# Mutations in a minibinder against a DUF3558 domain-containing protein

The target was the DUF3558 domain-containing protein of Amycolatopsis acidicola.

Target sequence: MTKFKYFGLVPIAIISSLGITACSNENSGSPNPIGHSSAAPVPTASNGGQVDWLGSVAACGLLTSQELAVMRVESSGKDQDTAASGATSGCHWDGTAANGAASALSVAVRAGQGIDAVDANGGQLSNGEVNHRPAAQVVDNPSATCMISLAVGPAARVDVTYLIIGATDATEACATDSQIADIVEPKLPEYEG

Starting binder sequence: DLDDIMEDILSKLPEPDRKRFKDDVQILQYKYSKVIKNFPLDDSSEIELFEKYIKYVFKKLRN

The predicted pose of the binder on its target:
Amino acid sequence: MTKFKYFGLVPIAIISSLGITACSNENSGSPNPIGHSSAAPVPTASNGGQVDWLGSVAACGLLTSQELAVMRVESSGKDQDTAASGATSGCHWDGTAANGAASALSVAVRAGQGIDAVDANGGQLSNGEVNHRPAAQVVDNPSATCMISLAVGPAARVDVTYLIIGATDATEACATDSQIADIVEPKLPEYEG
Amino acid sequence: DLDDIMEDILSKLPEPDRKRFKDDVQILQYKYSKVIKNFPLDDSSEIELFEKYIKYVFKKLRN
Repeated sequence: MTKFKYFGLVPIAIISSLGITACSNENSGSPNPIGHSSAAPVPTASNGGQVDWLGSVAACGLLTSQELAVMRVESSGKDQDTAASGATSGCHWDGTAANGAASALSVAVRAGQGIDAVDANGGQLSNGEVNHRPAAQVVDNPSATCMISLAVGPAARVDVTYLIIGATDATEACATDSQIADIVEPKLPEYEG
Repeated sequence: DLDDIMEDILSKLPEPDRKRFKDDVQILQYKYSKVIKNFPLDDSSEIELFEKYIKYVFKKLRN
């Protein structure tokens, strides 16, 4: 993050240290009775179709311009460098909410992080389904942001995240995010639990 | 660049509004940090999104 004159007074780093009672850190403190099961290749190759799809899918290809236009999201997506986030592929679009406020959409494909690994980051996490596919939702009212995570398999997911700049809660963002998740879900490989 | 945008906006604000604008942008920076934890954005996209938040704060002050 480039240091800016107006942003150096309150370093962003202060936030990262506090909310993380979250567990994501080392709750993986389930190291290993099995020696190196982390490398445990999926012993069954039955996931080959999901692995191939996860390795080749472009997040920007998951939504067409016609589908995006329904939600007032601009047609050209911006392919994202995912090295820092751990996603396999990511895309970002600019949008406009119904009241004219600026909005944004992000889609991330995560080949190594299933819906059980969703971190609420201080938002409200709930579990459910989209078209019978297991899913998780994070509602973050202070940022007017809503994420719906669609399971691709037990260890992979697609995140659909939508926000509205200046909104006071996430209600409208979640409504739009749900519509987008409904469009994305049928494009994903059949879920095999 | 974000600093140039901040200076441009500040030059257009009466002095009482300049402090409020700076304070509102600092609060916004905290909210924005939660956003970036939830999806991948490269540096240029983070800057572009944050510019939209800054412009929103400016528009709110002018209303």

All structures and binding outcomes described here were predicted by computation rather than measured.

## V35P+P40V+S44E

V35P+P40V+S44E ranked far lower than the starting design, which remained the template. No reliable binding mode emerged. The binder's loop residue P40 had rested against target A108, and valine may have loosened that loop, while proline at position 35 could have distorted helix 2.

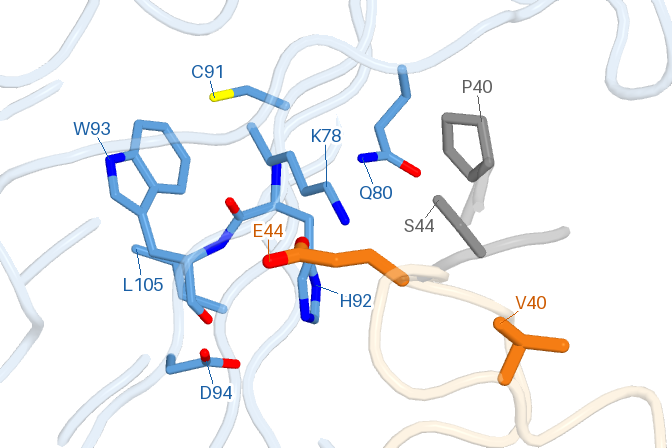
P40V and S44E overlaid on the template's pose near target Q80 and H92, with old side chains in gray, new ones in orange and target residues in blue. Dashes in these pictures mark polar contacts in a single prediction; the text follows the consensus of the predictions, so the two can differ.

## M6F+K37P+I54V

This variant also ranked far lower and could not be placed with confidence. In the template, binder M6, K37 and I54 had contacted target Y6, N121 and F7, respectively. Proline lacks the amide hydrogen used in helical bonding, making K37P a plausible but unisolated cause.

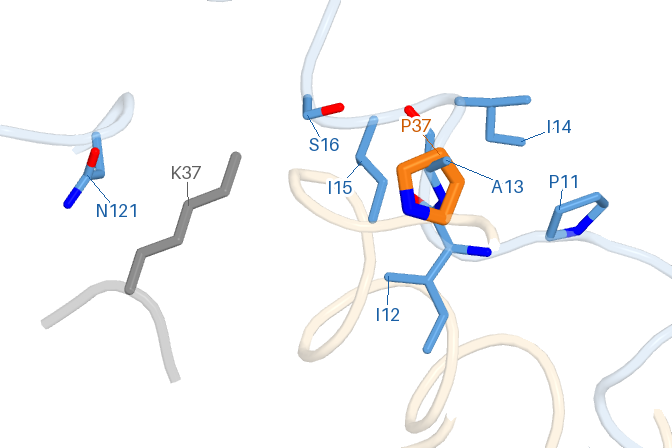
K37P overlaid on the template's pose, with target P11 to S16 and N121.

## Q26Y+E46D+Y56N

With Q26Y+E46D+Y56N, the design ranked far lower and its position became uncertain. Binder Y56 had lain against target I165 and G166 and hydrogen-bonded to the G166 backbone. The shorter asparagine probably could not cover this patch. The other replaced residues had made little or no contact.

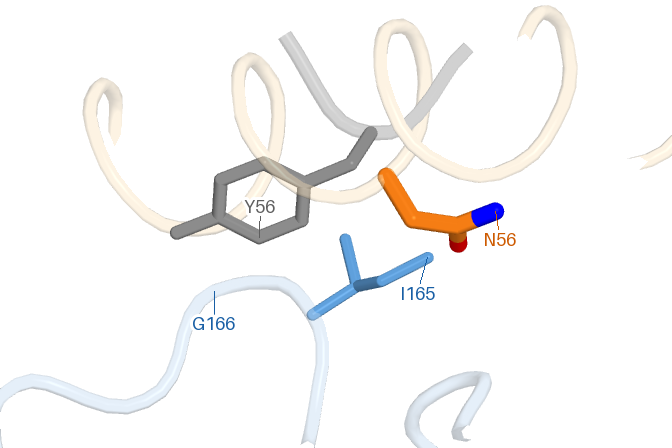
Y56N overlaid on the template's pose beside target I165 and G166.

## D3L+K34Y+F50Y

These mutations ranked far below the template. The binder's new Y34 spread over target N121, D140 and T145, but the pose shifted. Binder position 3 lost target F4 and K5, position 50 lost target F7, and binder L2 and M6 left their aromatic partners. The added contact apparently could not offset losses along the target's N-terminal segment.

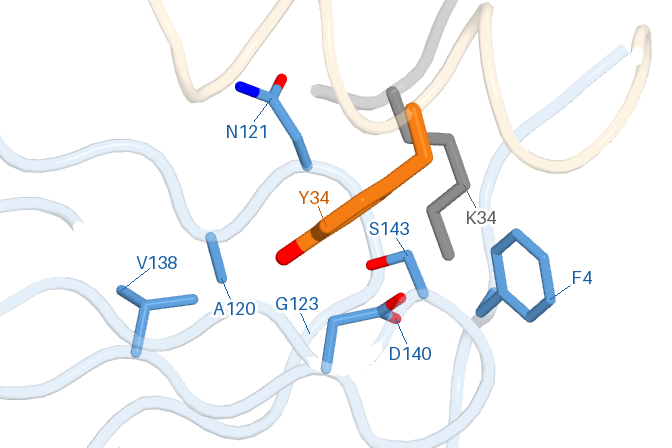
K34Y with target residues including N121, D140 and S143.

## Y30L+I36L+F50L

The triple leucine variant ranked about level with the template and was not carried forward. Binder L50 gave up the packing on target F7 and only grazed target T2, while binder L30 brushed target V10 and L36 made no lasting contact. Binder D3 gained packing against target K5, and binder N38 a backbone hydrogen bond to target R110. The aromatic rings at positions 30 and 50 thus seemed dispensable in this combination.

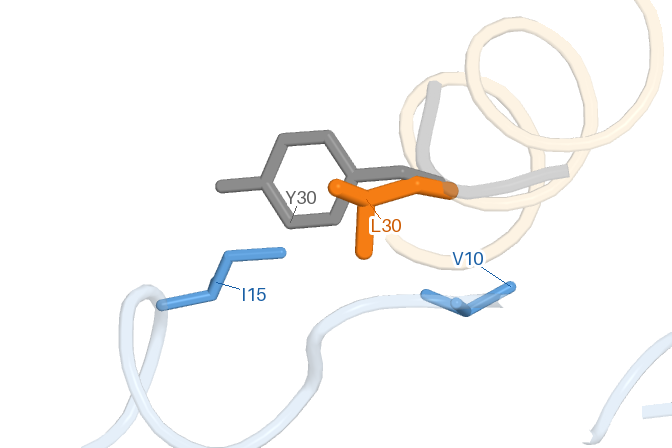
Y30L with target V10 and I15.

## S33D+I36L+D42S

S33D+I36L+D42S ranked far lower, yielding no dependable pose. Of the replaced residues, only D42 had engaged the target, through a backbone hydrogen bond to Q80. Serine could in principle keep that bond, so the contacts did not explain the drop.

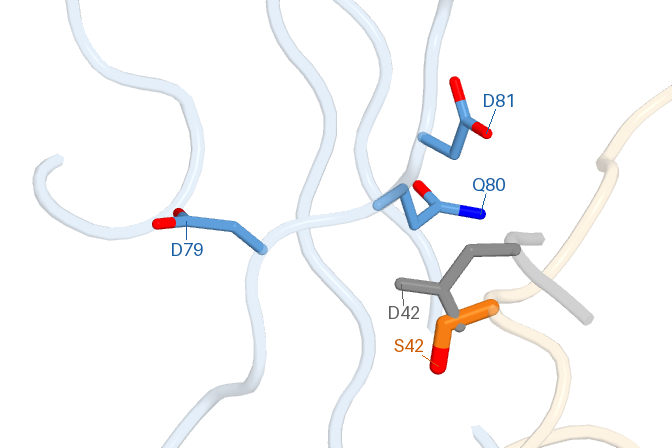
D42S with target D79, Q80 and D81.

## D3Y+S45Y+E46I

The ranking fell far lower with these mutations, and the complex was poorly defined. Binder D3 had hydrogen-bonded to the backbone of target K5, and binder S45 to target Q80. Tyrosine may have been too bulky to stand in for either small polar residue.

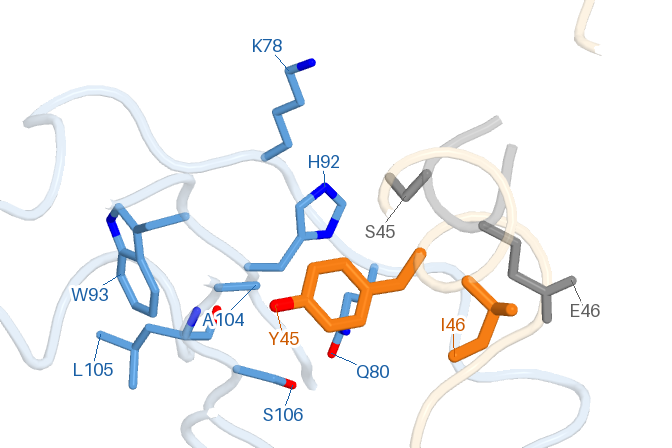
S45Y and E46I with target residues including K78, Q80 and H92.

## L2D+E46S+F50I

This combination ranked lower. Binder L2 had packed against target F4 and F7, whereas aspartate only skimmed target K5 and Y6, and binder I50 scarcely reached target V10. In the shifted pose, binder D42 gained contacts with target Q80 and D81, but binder E7 lost its bonds to target K5 and Y6. A charge at position 2 probably suited the two phenylalanines poorly.

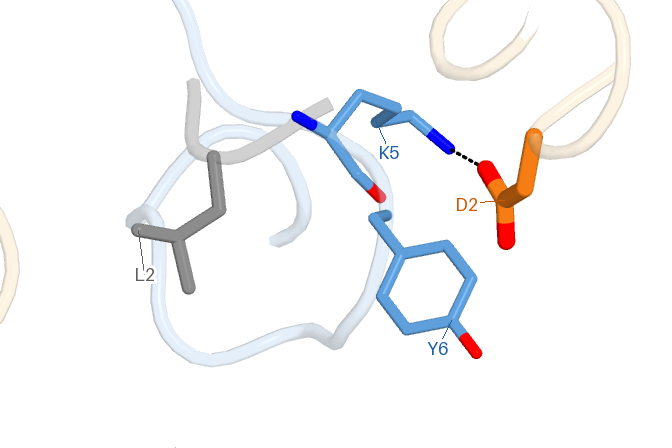
L2D near target K5 and Y6, with the template overlaid on the new pose.

## D3I+M6Q+V35L

D3I+M6Q+V35L ranked below the template. The longer L35 packed against target T145 and L163, which valine had only brushed, and binder L49 also settled on L163. However, the binder moved, I3 and Q6 held no stable contact, and its E7 lost the bonds to target K5 and Y6. Better packing on the target's strands appeared insufficient to compensate for loosening helix 1.

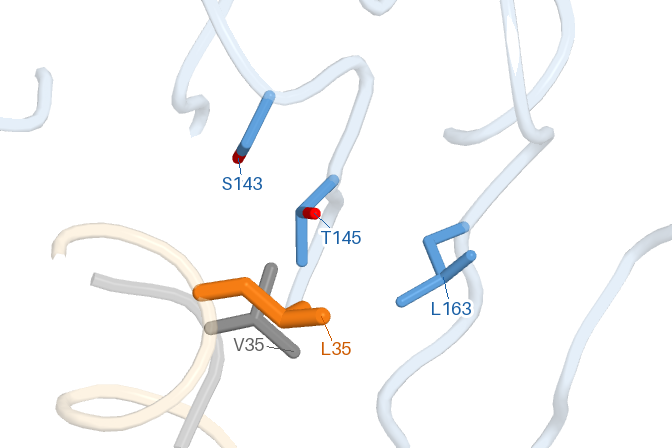
V35L with target S143, T145 and L163.

## E7K+L10F+E46A

A lower ranking followed these mutations. Binder E7 had formed a salt bridge with target K5 and, together with binder L10, contacted target Y6. Neither replacement kept a stable contact as the pose shifted. Lysine at position 7 was plausibly repelled by target K5, although its effect was not separated from that of the bulkier F10.

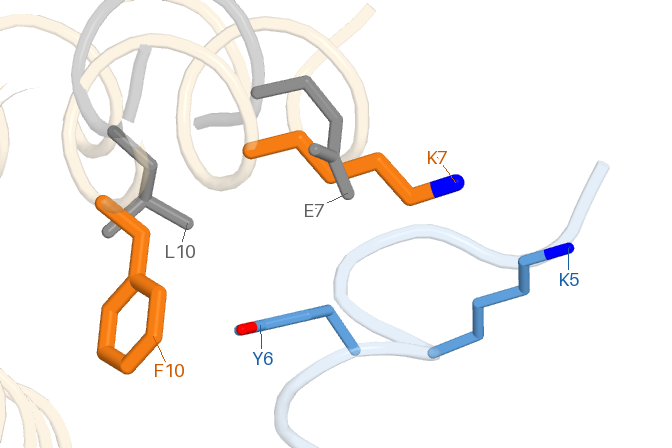
E7K and L10F with target K5 and Y6.

## K31E+S44N+Y56A

This variant ranked lower as well. Alanine barely reached target I165, giving up the packing and hydrogen bond of binder Y56, while E31 stayed peripheral and N44 unengaged. Binder E7 and L10 also lost contacts with the target's N-terminal segment, so the cost may have extended beyond the missing ring.

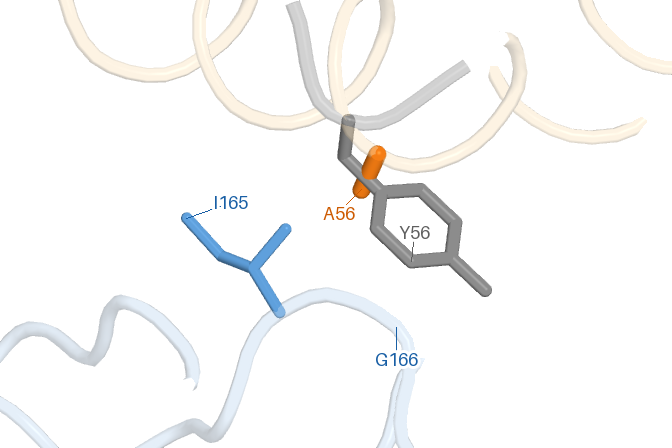
Y56A with target I165 and G166.

## Q29M+D42Y+K52M

Q29M+D42Y+K52M ranked far lower, with no credible placement on the target. Binder K52 had paired with target D94 while packing against target I165, and methionine could offer the packing but not the charge. The contacts of binder Q29 with target F7 and binder D42 with target Q80 may also have suffered.

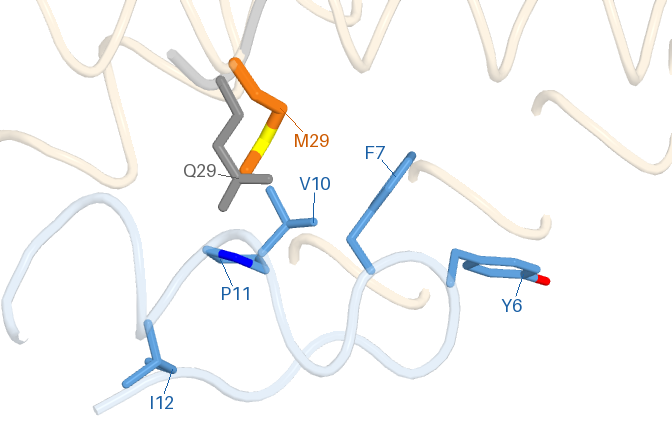
Q29M with target residues including Y6, F7 and V10.

## N38L+K52H+Y56Q

These mutations likewise ranked far lower and left the pose unresolved. Binder N38 had hydrogen-bonded to target N121, which a leucine side chain cannot do. The mostly neutral H52 was unlikely to preserve the salt bridge to target D94, and Q56 offered no ring to target I165. Any of these could have contributed.

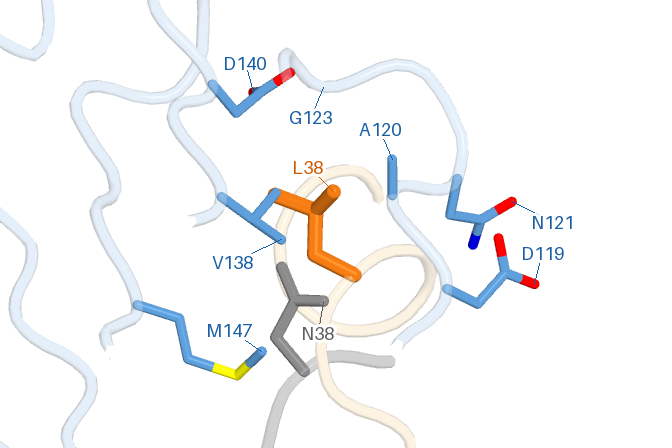
N38L with target residues including N121, D140 and M147.

## M6R+L49M+Y53F

The design ranked far lower with M6R+L49M+Y53F, and its binding mode was uncertain. The changes at binder positions 49 and 53, both near target I165, were chemically mild. Arginine introduced a charge where binder M6 had lain against target Y6, making it a reasonable but unproven suspect.

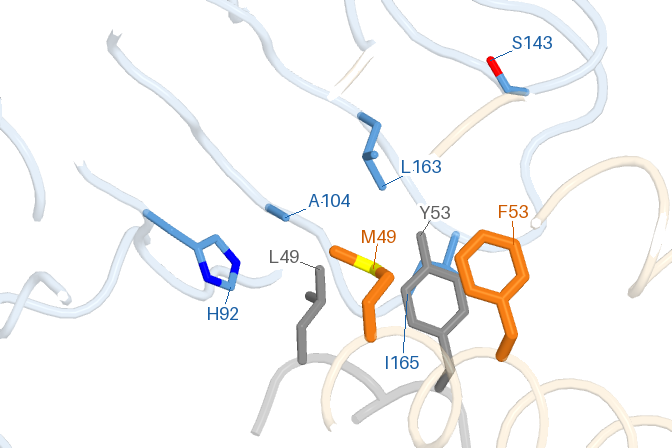
L49M and Y53F with target residues including A104, L163 and I165.

## L2E+Q26E+P40E

The triple glutamate variant ranked lower. Binder E40 formed a new salt bridge with target R110 and touched target S85, replacing the proline's contact with A108. Yet binder E2 no longer engaged target F4 and F7, and binder D3 and E7 lost contacts too. As with L2D, an acidic residue at position 2 accompanied a loosened helix 1.

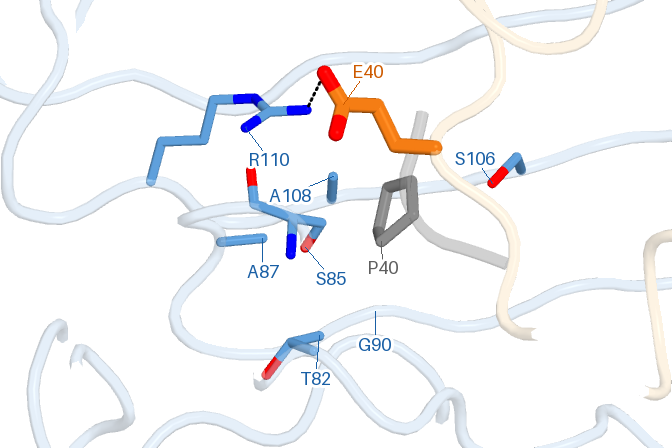
P40E with target residues including S85, A108 and R110.

## D3S+P40Y+S45Q

This set ranked far below the template and gave no trustworthy pose. Larger side chains replaced binder P40, against target A108, and binder S45, bonded to target Q80, possibly crowding the strand surface. D3S may also have disturbed the contacts with target F4 and K5.

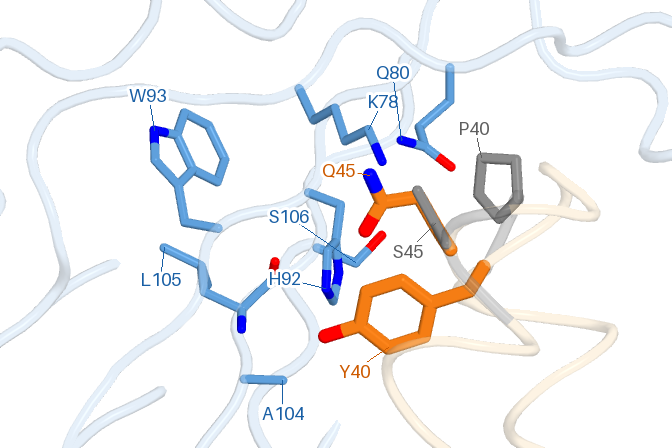
P40Y and S45Q overlaid on the template's pose near target Q80, H92 and S106.

## Y30M+S45T+Y53H

Y30M+S45T+Y53H ranked higher and became the new template. Binder T45 kept the hydrogen bond to target Q80 and added packing against Q80 and H92, consistent with retaining a hydroxyl while gaining a methyl group. Binder H53 still contacted target I165, and M30 remained unengaged. The pose shifted, bringing binder M6 onto target F4 and binder F39 onto target T145, while binder F50 left target F7. Threonine may have fitted where tyrosine and glutamine were too large, but the gain could not be assigned to one mutation.

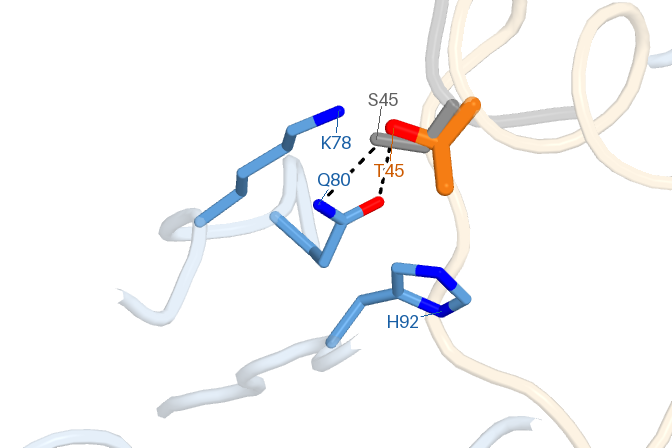
S45T with target K78, Q80 and H92.

## F39M+S44E+Y56H

Added to the new template, these mutations ranked higher again and were retained. The flexible, nonpolar M39 kept contact with target S106, T161 and L163, though not T145. Binder H56 covered target I165 and G166 without the tyrosine's hydrogen bond, suggesting that a ring mattered more than that bond. Binder E44 made no lasting contact, and the contacts alone did not account for the improvement.

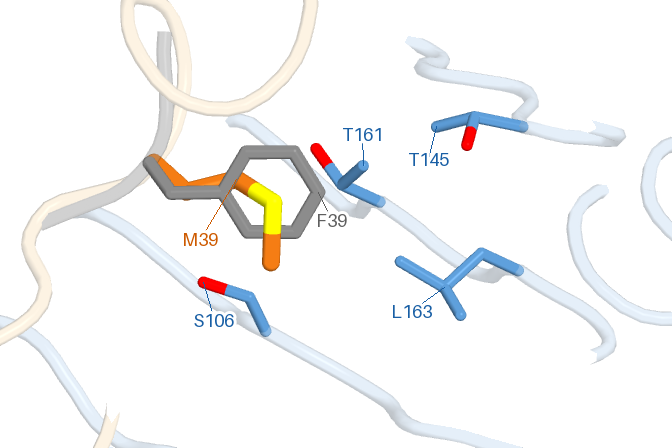
F39M with target S106, T145, T161 and L163.

## Y30M+F39M+S44E+S45T+Y53H+Y56H

The best design combined these six mutations, ranked higher than the starting design and had a confidently predicted interface.

Final binder sequence: DLDDIMEDILSKLPEPDRKRFKDDVQILQMKYSKVIKNMPLDDETEIELFEKHIKHVFKKLRN

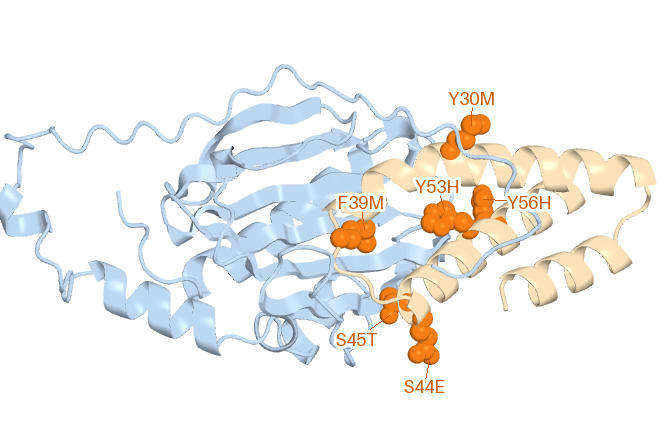
The final complex, with the target in pale blue, the binder in pale orange and the side chains that differ from the start as orange spheres.

The predictions favored a binder that held both the target's N-terminal segment and its strand surface. On helix 1, this meant nonpolar L2, M6 and L10 against the aromatic patch of target F4, Y6 and F7, with binder D3 bonded to the backbone of target K5 and binder E7 paired with its charge.

In the middle of the binder, the favored arrangement had polar N38 bonded to target N121 and R110, a nonpolar residue at 39 against target T161 and L163, and compact P40 over target A108. On helix 3, it had a small hydroxyl-bearing residue at 45 beside target Q80 and H92, salt bridges from E48 and K52 to target K78 and D94, and rings at 53 and 56 against target I165.

Because mutations were always tested in groups, the cautions remain inferences. The predictions disfavored charge at binder positions 2 and 6, replacement of D3, charge reversal at 7, proline in helix 2, large side chains at 45, and loss of the lysine at 52 or the ring at 56. They also disfavored new contacts elsewhere that came at the expense of helix 1.